# Fitting an antibody to the charged flank of cystatin-B

Lysines, glutamates and histidines are comfortable in water, so a binder that covers them must replace the interactions it displaces. That is the problem on this face of salmonid cystatin-B, where a highly charged helix runs into a loop beside a strand. All structures and binding effects here are computed predictions, not laboratory findings.

Target: IMMCGGAAQVKDATPEVQQICDKMKPHAEEKAGKKFDVFTAKTFTTQVVAGTNFFIKVHVGGDEFMHLCVHKTLPHAGGKLELHRVQTPKTHNDPIGFF

Starting antibody Fv: VH: QVQLVQSGAEVKKPGSSVKVSCKASGGDFEYFTIGWVRQAPGQGLEWVGSVSRYFDKTNYARKFQGRVTITADKSSNIAYMELTSLRFEDTAVYYCARVKPGIVTDGGDGSLSEIDVWGQGTTVTVSS VL: QSALTQPPSASGSPGQSVTISCTGTYNDIGRYNYVSWYQQHAGKVPKLMIFEVSKRPSGVPDRFSGSKSGNTASLTVSGLQAEDEADYYCSSPVFGTRTVVFGGGTKLTVL

Here is the predicted structure of the unmutated complex.
């Protein structure tokens, strides 16, 4: 039996995804070592684990983007957000995916 | 390029205190977590504690609780480690370090990760 | 605070591979993917060789590699060279604290 888990569906950011980015912005800045005046979610995909991993493409001004891996814990664990990884710099043409 | 430059060597008597400084350059100090690691002669690395100005968080290894104070002055880009009630076994090289965040939560807590920048070390000798 | 367990020494001949182990608990190495490895030559400051279990900083040759399985992390040095002779330390964050714990160190000798 082939394992289920082909290419993730990429979606346009929603207000909920932007709220996740806003909460993670200080942590993303700490990991990147600089401030961002622009921090706008563009696209995202998800991965079901014990909770949900959000992989989010974020515009950070000009032609610069970054990718976030944010884990949201299950509701019974409090639905907490954890910033796991960042990738920077990225370009407009770098598609979001699992990492 | 981030650099950490520490204050010079200290010779202290038992029961006294030492305050080691660590000046950062080449980055945005507000976002740094500055950790302190010591190494006694011929021994391994030992975590002392850390400070993060951005999240207003400090922590200390249990062994040093009550004797160590770690602070950071954003206006000067200097972090400090003060160790009181010095003992002979506190003789060591004390390193300041920039510590990268590991997993962080929406409350600003979480874990630490790697040290990517080390200061040159400050030798503290405790002798009578 | 518990130290991570490393063998006190390791050795190999030039060109060979050496693996150094680092064993902790579920609450450190087992829980997080933030194992780091540091190289320290005598009289020098430590240098980051591996972070996040298996990642190399810029300038670290690919003959240094890292992995983990359960509560044990490993550093492998392949194509061993004389300049690899140094002390090696692993580290991990500890769950429930905002602290880091180090291994006791491994002295790597190149024969």
């Amino acid at each position: 039996i082939m394992m289920c888990g082909g290419a993730a569906q990429v979606k346009d950011a929603t207000p909920e995804v932007q709220q996740i980015c806003d909460k993670m912005k200080p942590h993303a800045e700490e990991k990147a070592g600089k401030k961002f005046d622009v921090f706008t979610a563009k696209t995202f995909t998800t991965q079901v684990v014990a909770g949900t991993n959000f992989f989010i493409k974020v515009h950070v001004g000009g032609d610069e983007f970054m990718h976030l891996c944010v884990h949201k814990t299950l509701p019974h664990a409090g639905g907490k957000l954890e910033l796991h990884r960042v990738q920077t710099p990225k370009t407009h043409n770098d598609p979001i995916g699992f990492f | 390029q981030v650099q950490l430059v520490q204050s010079g060597a200290e010779v202290k008597k038992p029961g006294s205190s030492v305050k080691v400084s660590c000046k950062a350059s080449g980055g945005d100090f507000e976002y740094f977590t500055i950790g302190w690691v010591r190494q006694a002669p011929g021994q391994g690395l030992e975590w002392v504690g850390s400070v993060s100005r951005y999240f207003d968080k400090t922590n200390y290894a249990r062994k040093f609780q009550g004797r160590v104070t770690i602070t950071a002055d954003k206006s000067s880009n200097i972090a400090y480690m003060e160790l009181t009630s010095l003992r002979f076994e506190d003789t060591a090289v004390y390193y300041c370090a920039r510590v990268k965040p590991g997993i962080v939560t929406d409350g600003g807590d979480g874990s630490l990760s790697e040290i990517d920048v080390w200061g040159q070390g400050t030798t503290v000798t405790v002798s009578s | 605070q518990s130290a991570l367990t490393q063998p006190p020494s390791a050795s190999g001949s030039p060109g060979q591979s050496v693996t150094i182990s680092c064993t902790g608990t579920y609450n450190d190495i087992g829980r997080y993917n933030y194992v780091s490895w540091y190289q320290q030559h005598a009289g020098k400051v430590p240098k980051l060789m591996i972070f996040e279990v298996s990642k190399r900083p810029s300038g670290v040759p690919d003959r240094f590699s890292g992995s983990k399985s359960g509560n044990t992390a490993s550093l492998t040095v392949s194509g061993l060279q004389a300049e690899d002779e140094a002390d090696y330390y692993c580290s991990s964050p500890v769950f429930g604290t905002r602290t880091v714990v180090f291994g006791g160190g491994t002295k790597l000798t190149v024969l």

Antibody residues are marked HC (heavy chain) or LC (light chain), and unmarked residues belong to the target. Numbering is sequential along each chain. Each step edits the reference, the best design up to that point.

## Step 1

Is the variant with HC Y31V, Y54G, G102Q and V104S predicted to bind better than the reference, worse, or the same?

Worse. In the reference, HC Tyr31 (CDR-H1) lies against Glu29, Glu30 and Lys35, and HC Tyr54 (CDR-H2) against Pro26. In CDR-H3, the HC Gly102 backbone hydrogen-bonds to Lys31, while HC Val104 covers His27 and pairs backbones with Leu83. The variant has no reliable placement, perhaps because so much nonpolar surface disappears.

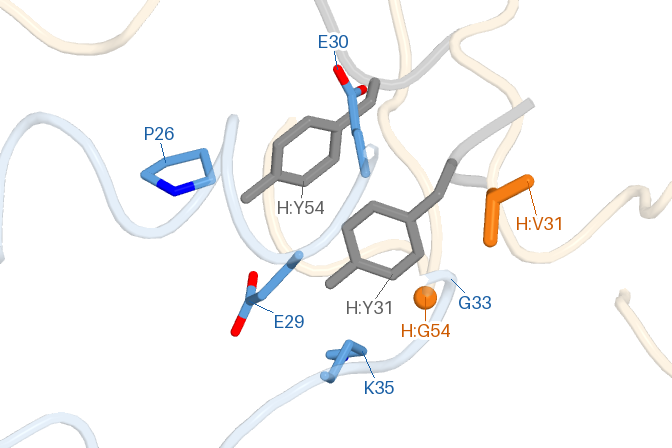
HC Y31V and Y54G near Pro26, Glu29, Glu30 and Lys35, with old side chains gray, new ones orange and target residues blue. Throughout, dashed lines are the polar contacts of just the one model drawn; the description keeps to bonds found in a majority of the models.

## Step 2

How does predicted binding shift, if at all, with HC Y54R?

It hardly shifts. Arginine keeps the tyrosine's contact with Pro26 and adds a salt bridge to Glu29. Exposed charge pairs often only repay the cost of shedding water, which may explain the tie. The reference stays.

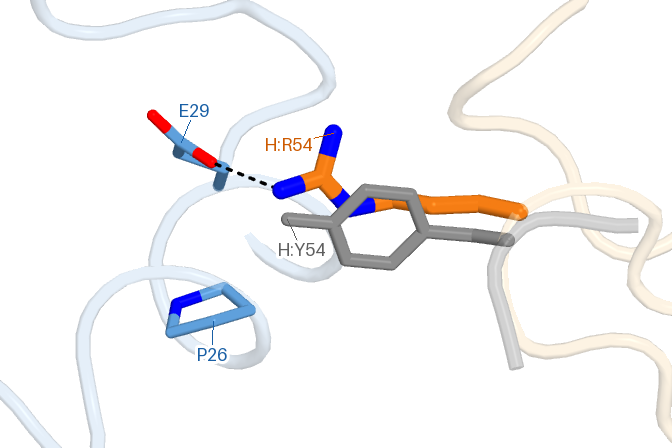
HC Y54R beside Pro26 and Glu29.

## Step 3

What happens to modelled binding when the antibody carries HC Y31V alone?

It improves, and this becomes the reference. Valine retains the tyrosine's partners and also reaches Gly33 and Lys34. Nearby, HC Asp28 gains contact with Lys34 and hydrogen bonds to the backbones of Gly33 and Lys35. The smaller side chain plausibly lets CDR-H1 settle closer to the target loop.

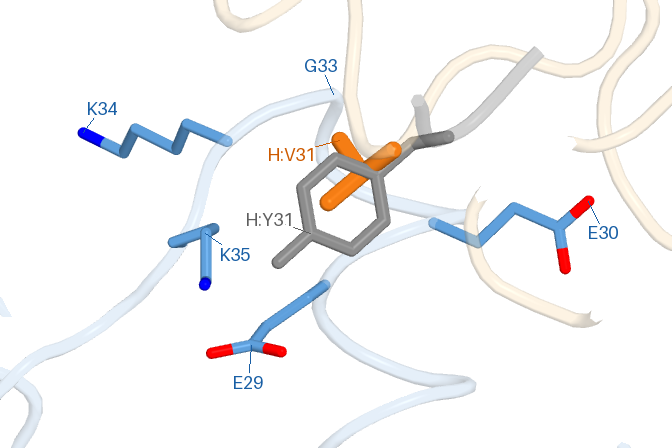
HC Y31V with Glu29, Glu30, Gly33, Lys34 and Lys35.

## Step 4

How is the variant with HC F32I, T33F, Y54W and G102S expected to fare?

Far worse, and its position on the target is uncertain. In the reference, HC Phe32 meets Gly33, HC Thr33 hydrogen-bonds to Glu30, HC Tyr54 touches Pro26 and bonds to Glu29, and HC Gly102 grazes Lys31 and Leu83. Phenylalanine cannot supply threonine's hydroxyl, one possible cause among several.

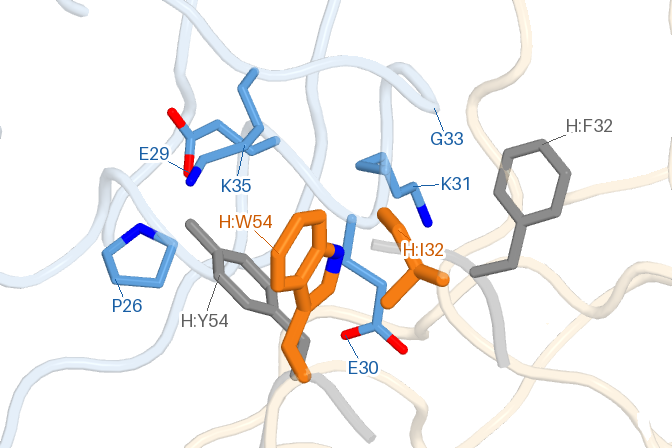
HC Y54W and F32I laid onto the earlier pose, near Pro26, Glu29, Glu30 and Gly33.

## Step 5

Would a variant with HC V31N, T33N, F55K and T105I be predicted to beat the reference?

No, it would fall far short, with no dependable docking. The edits disturb HC Val31 against the target loop, the HC Thr33 bond to Glu30, and the HC Phe55 ring over Pro26, His27 and Glu30. HC Thr105 only brushes His27 and the strand. Making nonpolar contacts polar may be costly here.

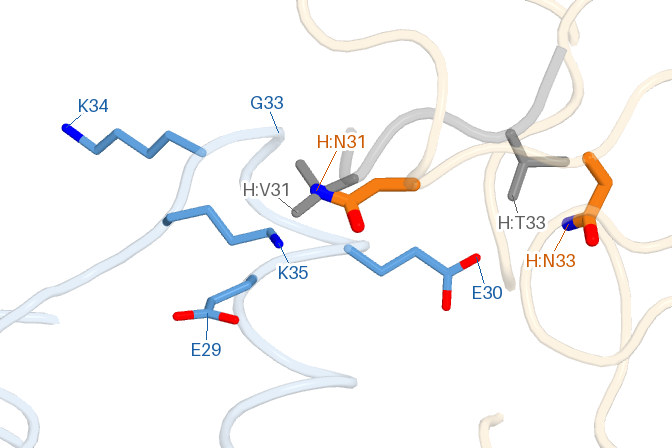
HC V31N and T33N near Glu29, Glu30 and the Gly33–Lys35 loop.

## Step 6

Is modelled binding better, worse or the same with HC V31Y and D106E plus LC R31G and T99Y?

Far worse, and no convincing complex emerges. Restoring tyrosine undoes step 3, though that alone seems insufficient, since the starting design docks with it. HC Asp106 pairs backbones with Leu81 in the reference, while neither light-chain residue, in CDR-L1 and CDR-L3, consistently reaches the target.

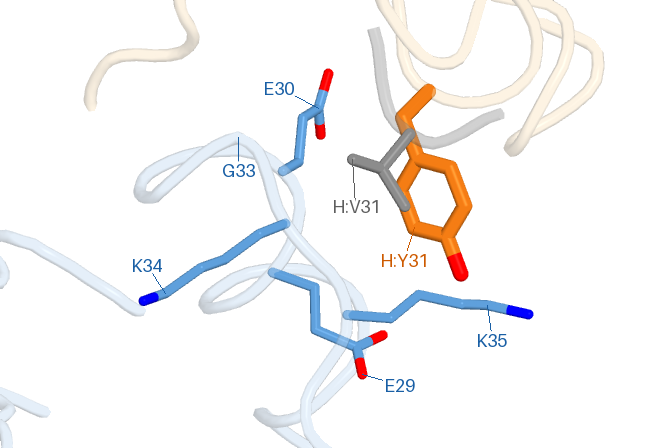
HC V31Y beside Glu29, Glu30 and the Gly33–Lys35 loop.

## Step 7

Which way, if any, does predicted binding move with HC D28H, V31A and F55E plus LC Y32G?

Sharply downward, leaving the arrangement unresolved. HC Asp28 and HC Val31 hold the Gly33–Lys35 loop in the reference, whereas LC Tyr32 has no lasting contact. Replacing HC Phe55 with glutamate would put an acid near Glu30, a plausible but unisolated liability.

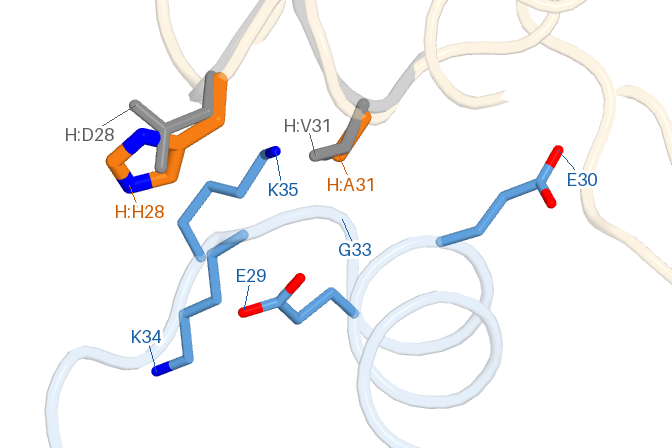
HC V31A and D28H near Glu29, Gly33, Lys34 and Lys35.

## Step 8

What does HC I103K do to expected binding?

It deteriorates greatly, and the antibody can no longer be placed with confidence. HC Ile103 in CDR-H3 rests against His84 on the strand. Lysine replaces a branched hydrocarbon with a flexible cation near Lys31 and Arg85, so poorer packing and repulsion may both contribute.

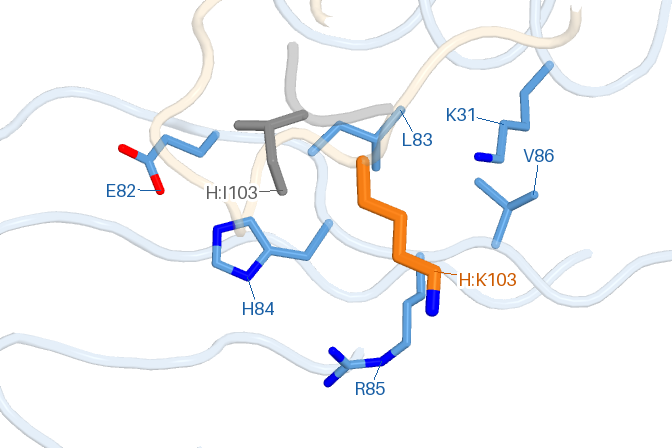
HC I103K laid onto the earlier pose, near Lys31, Glu82, His84 and Arg85.

## Step 9

How does the variant with HC Y54R, R98N, G102A and D106A fare in the predictions?

Far better, and it becomes the reference. HC Arg54 forms its Glu29 salt bridge, and HC Asn98 gives up the arginine's faint touch on Gly33. The HC Ala102 backbone bonds to Lys31, and position 106 exchanges Leu81 for a backbone bond to His27. HC Lys100 gains a hydrogen bond to the Glu30 backbone and LC Tyr34 one to Lys31, while HC Asp28 releases the loop.

The grip appears to move toward the helix. Y54R alone was neutral earlier, and no single edit can be credited.

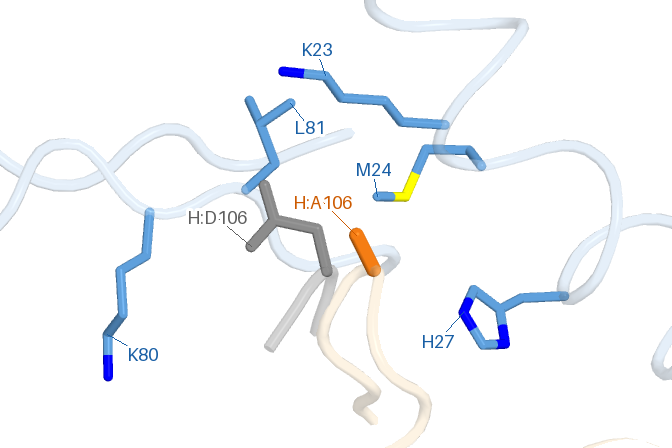
HC D106A with Lys23, Met24, His27, Lys80 and Leu81.

## Step 10

Would HC F32Y, R54S and F55Y with LC Y32W be expected to outdo the reference?

No, they would trail far behind, without a trustworthy binding geometry. Serine cannot keep the HC Arg54 salt bridge to Glu29. The other edits enlarge rings: HC Phe32 skims Glu30 and Gly33, HC Phe55 covers Pro26 and His27, and LC Tyr32 now meets His84. Even conservative edits may crowd an interface when combined.

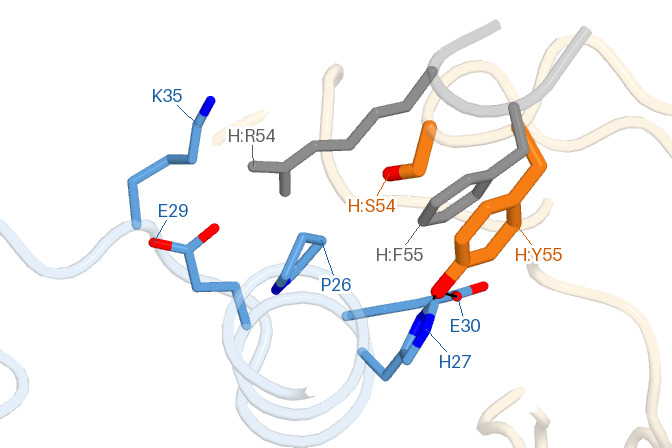
HC F55Y and R54S near Pro26, His27, Glu29 and Glu30.

## Step 11

With HC V31I, T105Q, A106E and G107D, is predicted binding better, worse or the same?

Better, making this the reference. HC Ile31 stays on Gly33 and Lys34, trading Glu29 for Lys35. HC Gln105 reaches Glu82 with a hydrogen bond, HC Glu106 lies along Lys23, and both keep their backbone bonds to His27, which HC Asp107 only grazes. HC Arg54 adds a bond to the Pro26 backbone, while HC Lys100 loses its packing against Lys31. Longer side chains may help, but the gain belongs to the group.

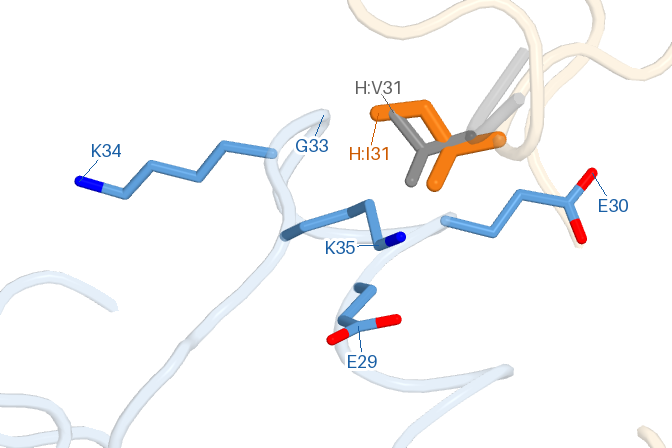
HC V31I with Glu29, Glu30 and the Gly33–Lys35 loop.

## Step 12

How, if at all, does modelled binding respond to HC A102W?

It drops steeply. The backbone bond to Lys31 survives, but LC Tyr34 loses its own bond to Lys31 and HC Glu106 leaves Lys23. The bulky indole probably displaces its neighbours.

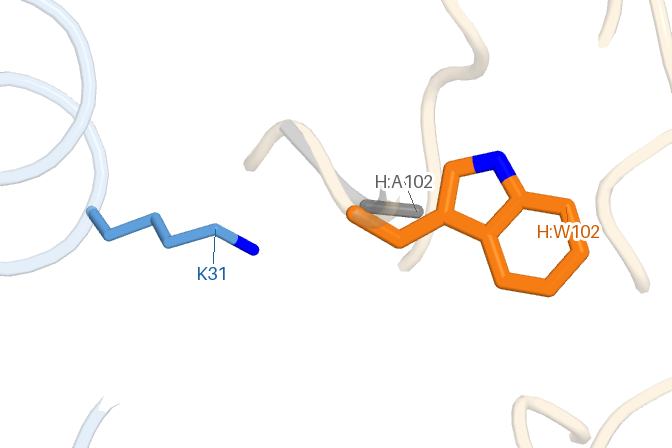
HC A102W beside Lys31.

## Step 13

What happens to predicted binding with HC V99I?

It stays about level, so the reference is kept. Both side chains, at the base of CDR-H3, make only marginal contact with Glu30, and the extra carbon apparently finds nothing to grip.

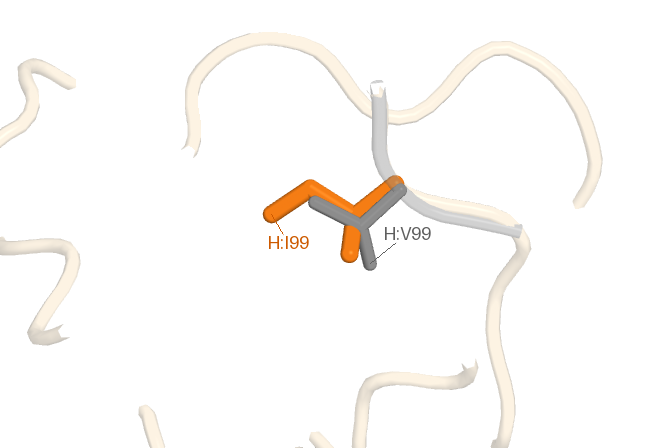
HC V99I, with no target residue close enough to draw.

## Step 14

How is the variant with HC F55S, P101D, E106S and G108R expected to compare?

It fares far worse, and its placement is doubtful. The edits remove the ring over Pro26 and His27, the proline nestled against Glu30 and Lys31, and the glutamate along Lys23. HC Gly108 is peripheral to His27. Aspartate at 101 might both loosen CDR-H3 and repel Glu30.

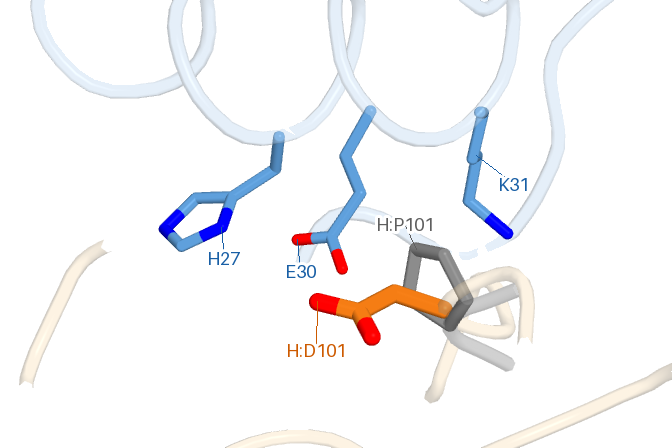
HC P101D laid onto the earlier pose, near His27, Glu30 and Lys31.

## Step 15

Would LC Y32E be predicted to beat the reference?

Yes, and it is carried forward. The CDR-L1 tyrosine leans on His84, whereas glutamate has no persistent partner. The contacts do not explain the gain.

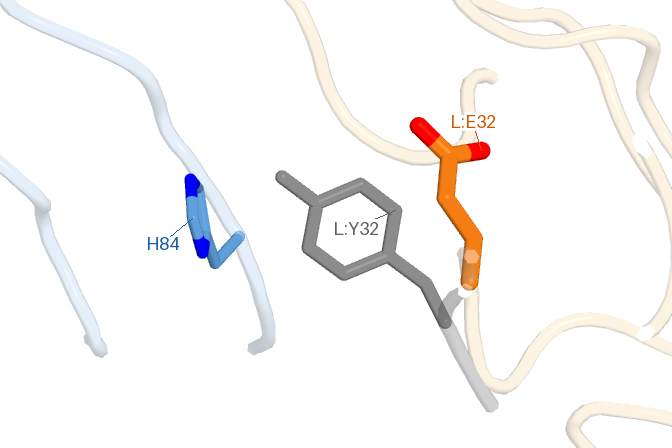
LC Y32E near His84.

## Step 16

Is expected binding better, worse or the same with HC D28W, I31V and F32Y plus LC Y34R?

Far worse. HC Trp28 touches Lys34 and Lys35 but forfeits the salt bridge that aspartate now makes with Lys35. HC Val31 trades Lys34 for Glu29, and HC Tyr32 settles on Gly33. LC Arg34 keeps the bond to the His84 backbone but sets a positive charge beside Lys31, where tyrosine offered a hydrogen bond. HC Thr33 and HC Lys100 also lose backbone-mediated bonds with Glu30. Mismatched charge is a reasonable suspect.

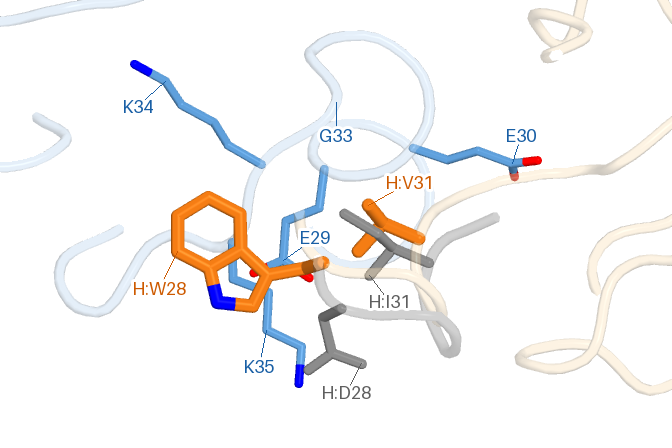
HC I31V and D28W near Glu29, Gly33, Lys34 and Lys35.

## What the predictions favor

The best design comes from step 15 and is predicted to bind far better than the start. It carries HC Y31I, Y54R, R98N, G102A, T105Q, D106E and G107D, plus LC Y32E.

Final sequence: VH: QVQLVQSGAEVKKPGSSVKVSCKASGGDFEIFTIGWVRQAPGQGLEWVGSVSRRFDKTNYARKFQGRVTITADKSSNIAYMELTSLRFEDTAVYYCANVKPAIVQEDGDGSLSEIDVWGQGTTVTVSS VL: QSALTQPPSASGSPGQSVTISCTGTYNDIGRENYVSWYQQHAGKVPKLMIFEVSKRPSGVPDRFSGSKSGNTASLTVSGLQAEDEADYYCSSPVFGTRTVVFGGGTKLTVL

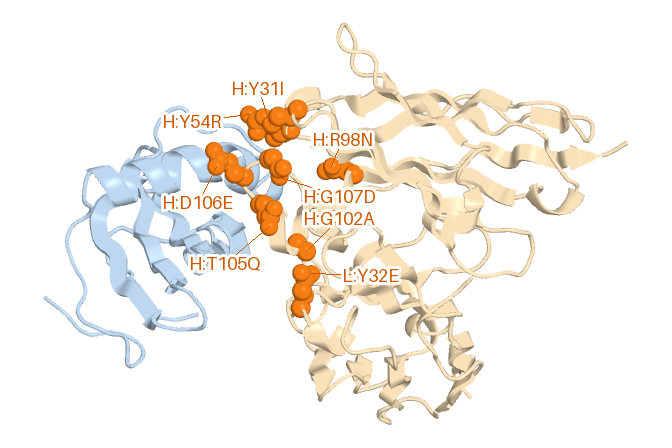
The final complex, target pale blue and antibody pale orange, with side chains that differ from the start as orange spheres.

The predictions favor a CDR-H3 that hydrogen-bonds through its backbone to His27, Lys31 and Leu83, with a small residue at HC 102 and a nonpolar isoleucine at HC 103. Single edits support those side-chain choices, along with valine over tyrosine at HC 31, where isoleucine also fits, and glutamate at LC 32.

Other preferences rest on contacts and grouped edits. HC Phe55, HC Pro101 and HC Val104 provide nonpolar cover for the helix. The hydroxyls of HC Thr33 and LC Tyr34 serve Glu30 and Lys31, acids at HC 28 and HC 30 pair with Lys35, and HC 54 accepts tyrosine or arginine against Pro26 and Glu29. The models argue against bulk at HC 102, positive charge near Lys31, and stripping away the nonpolar contacts on the helix.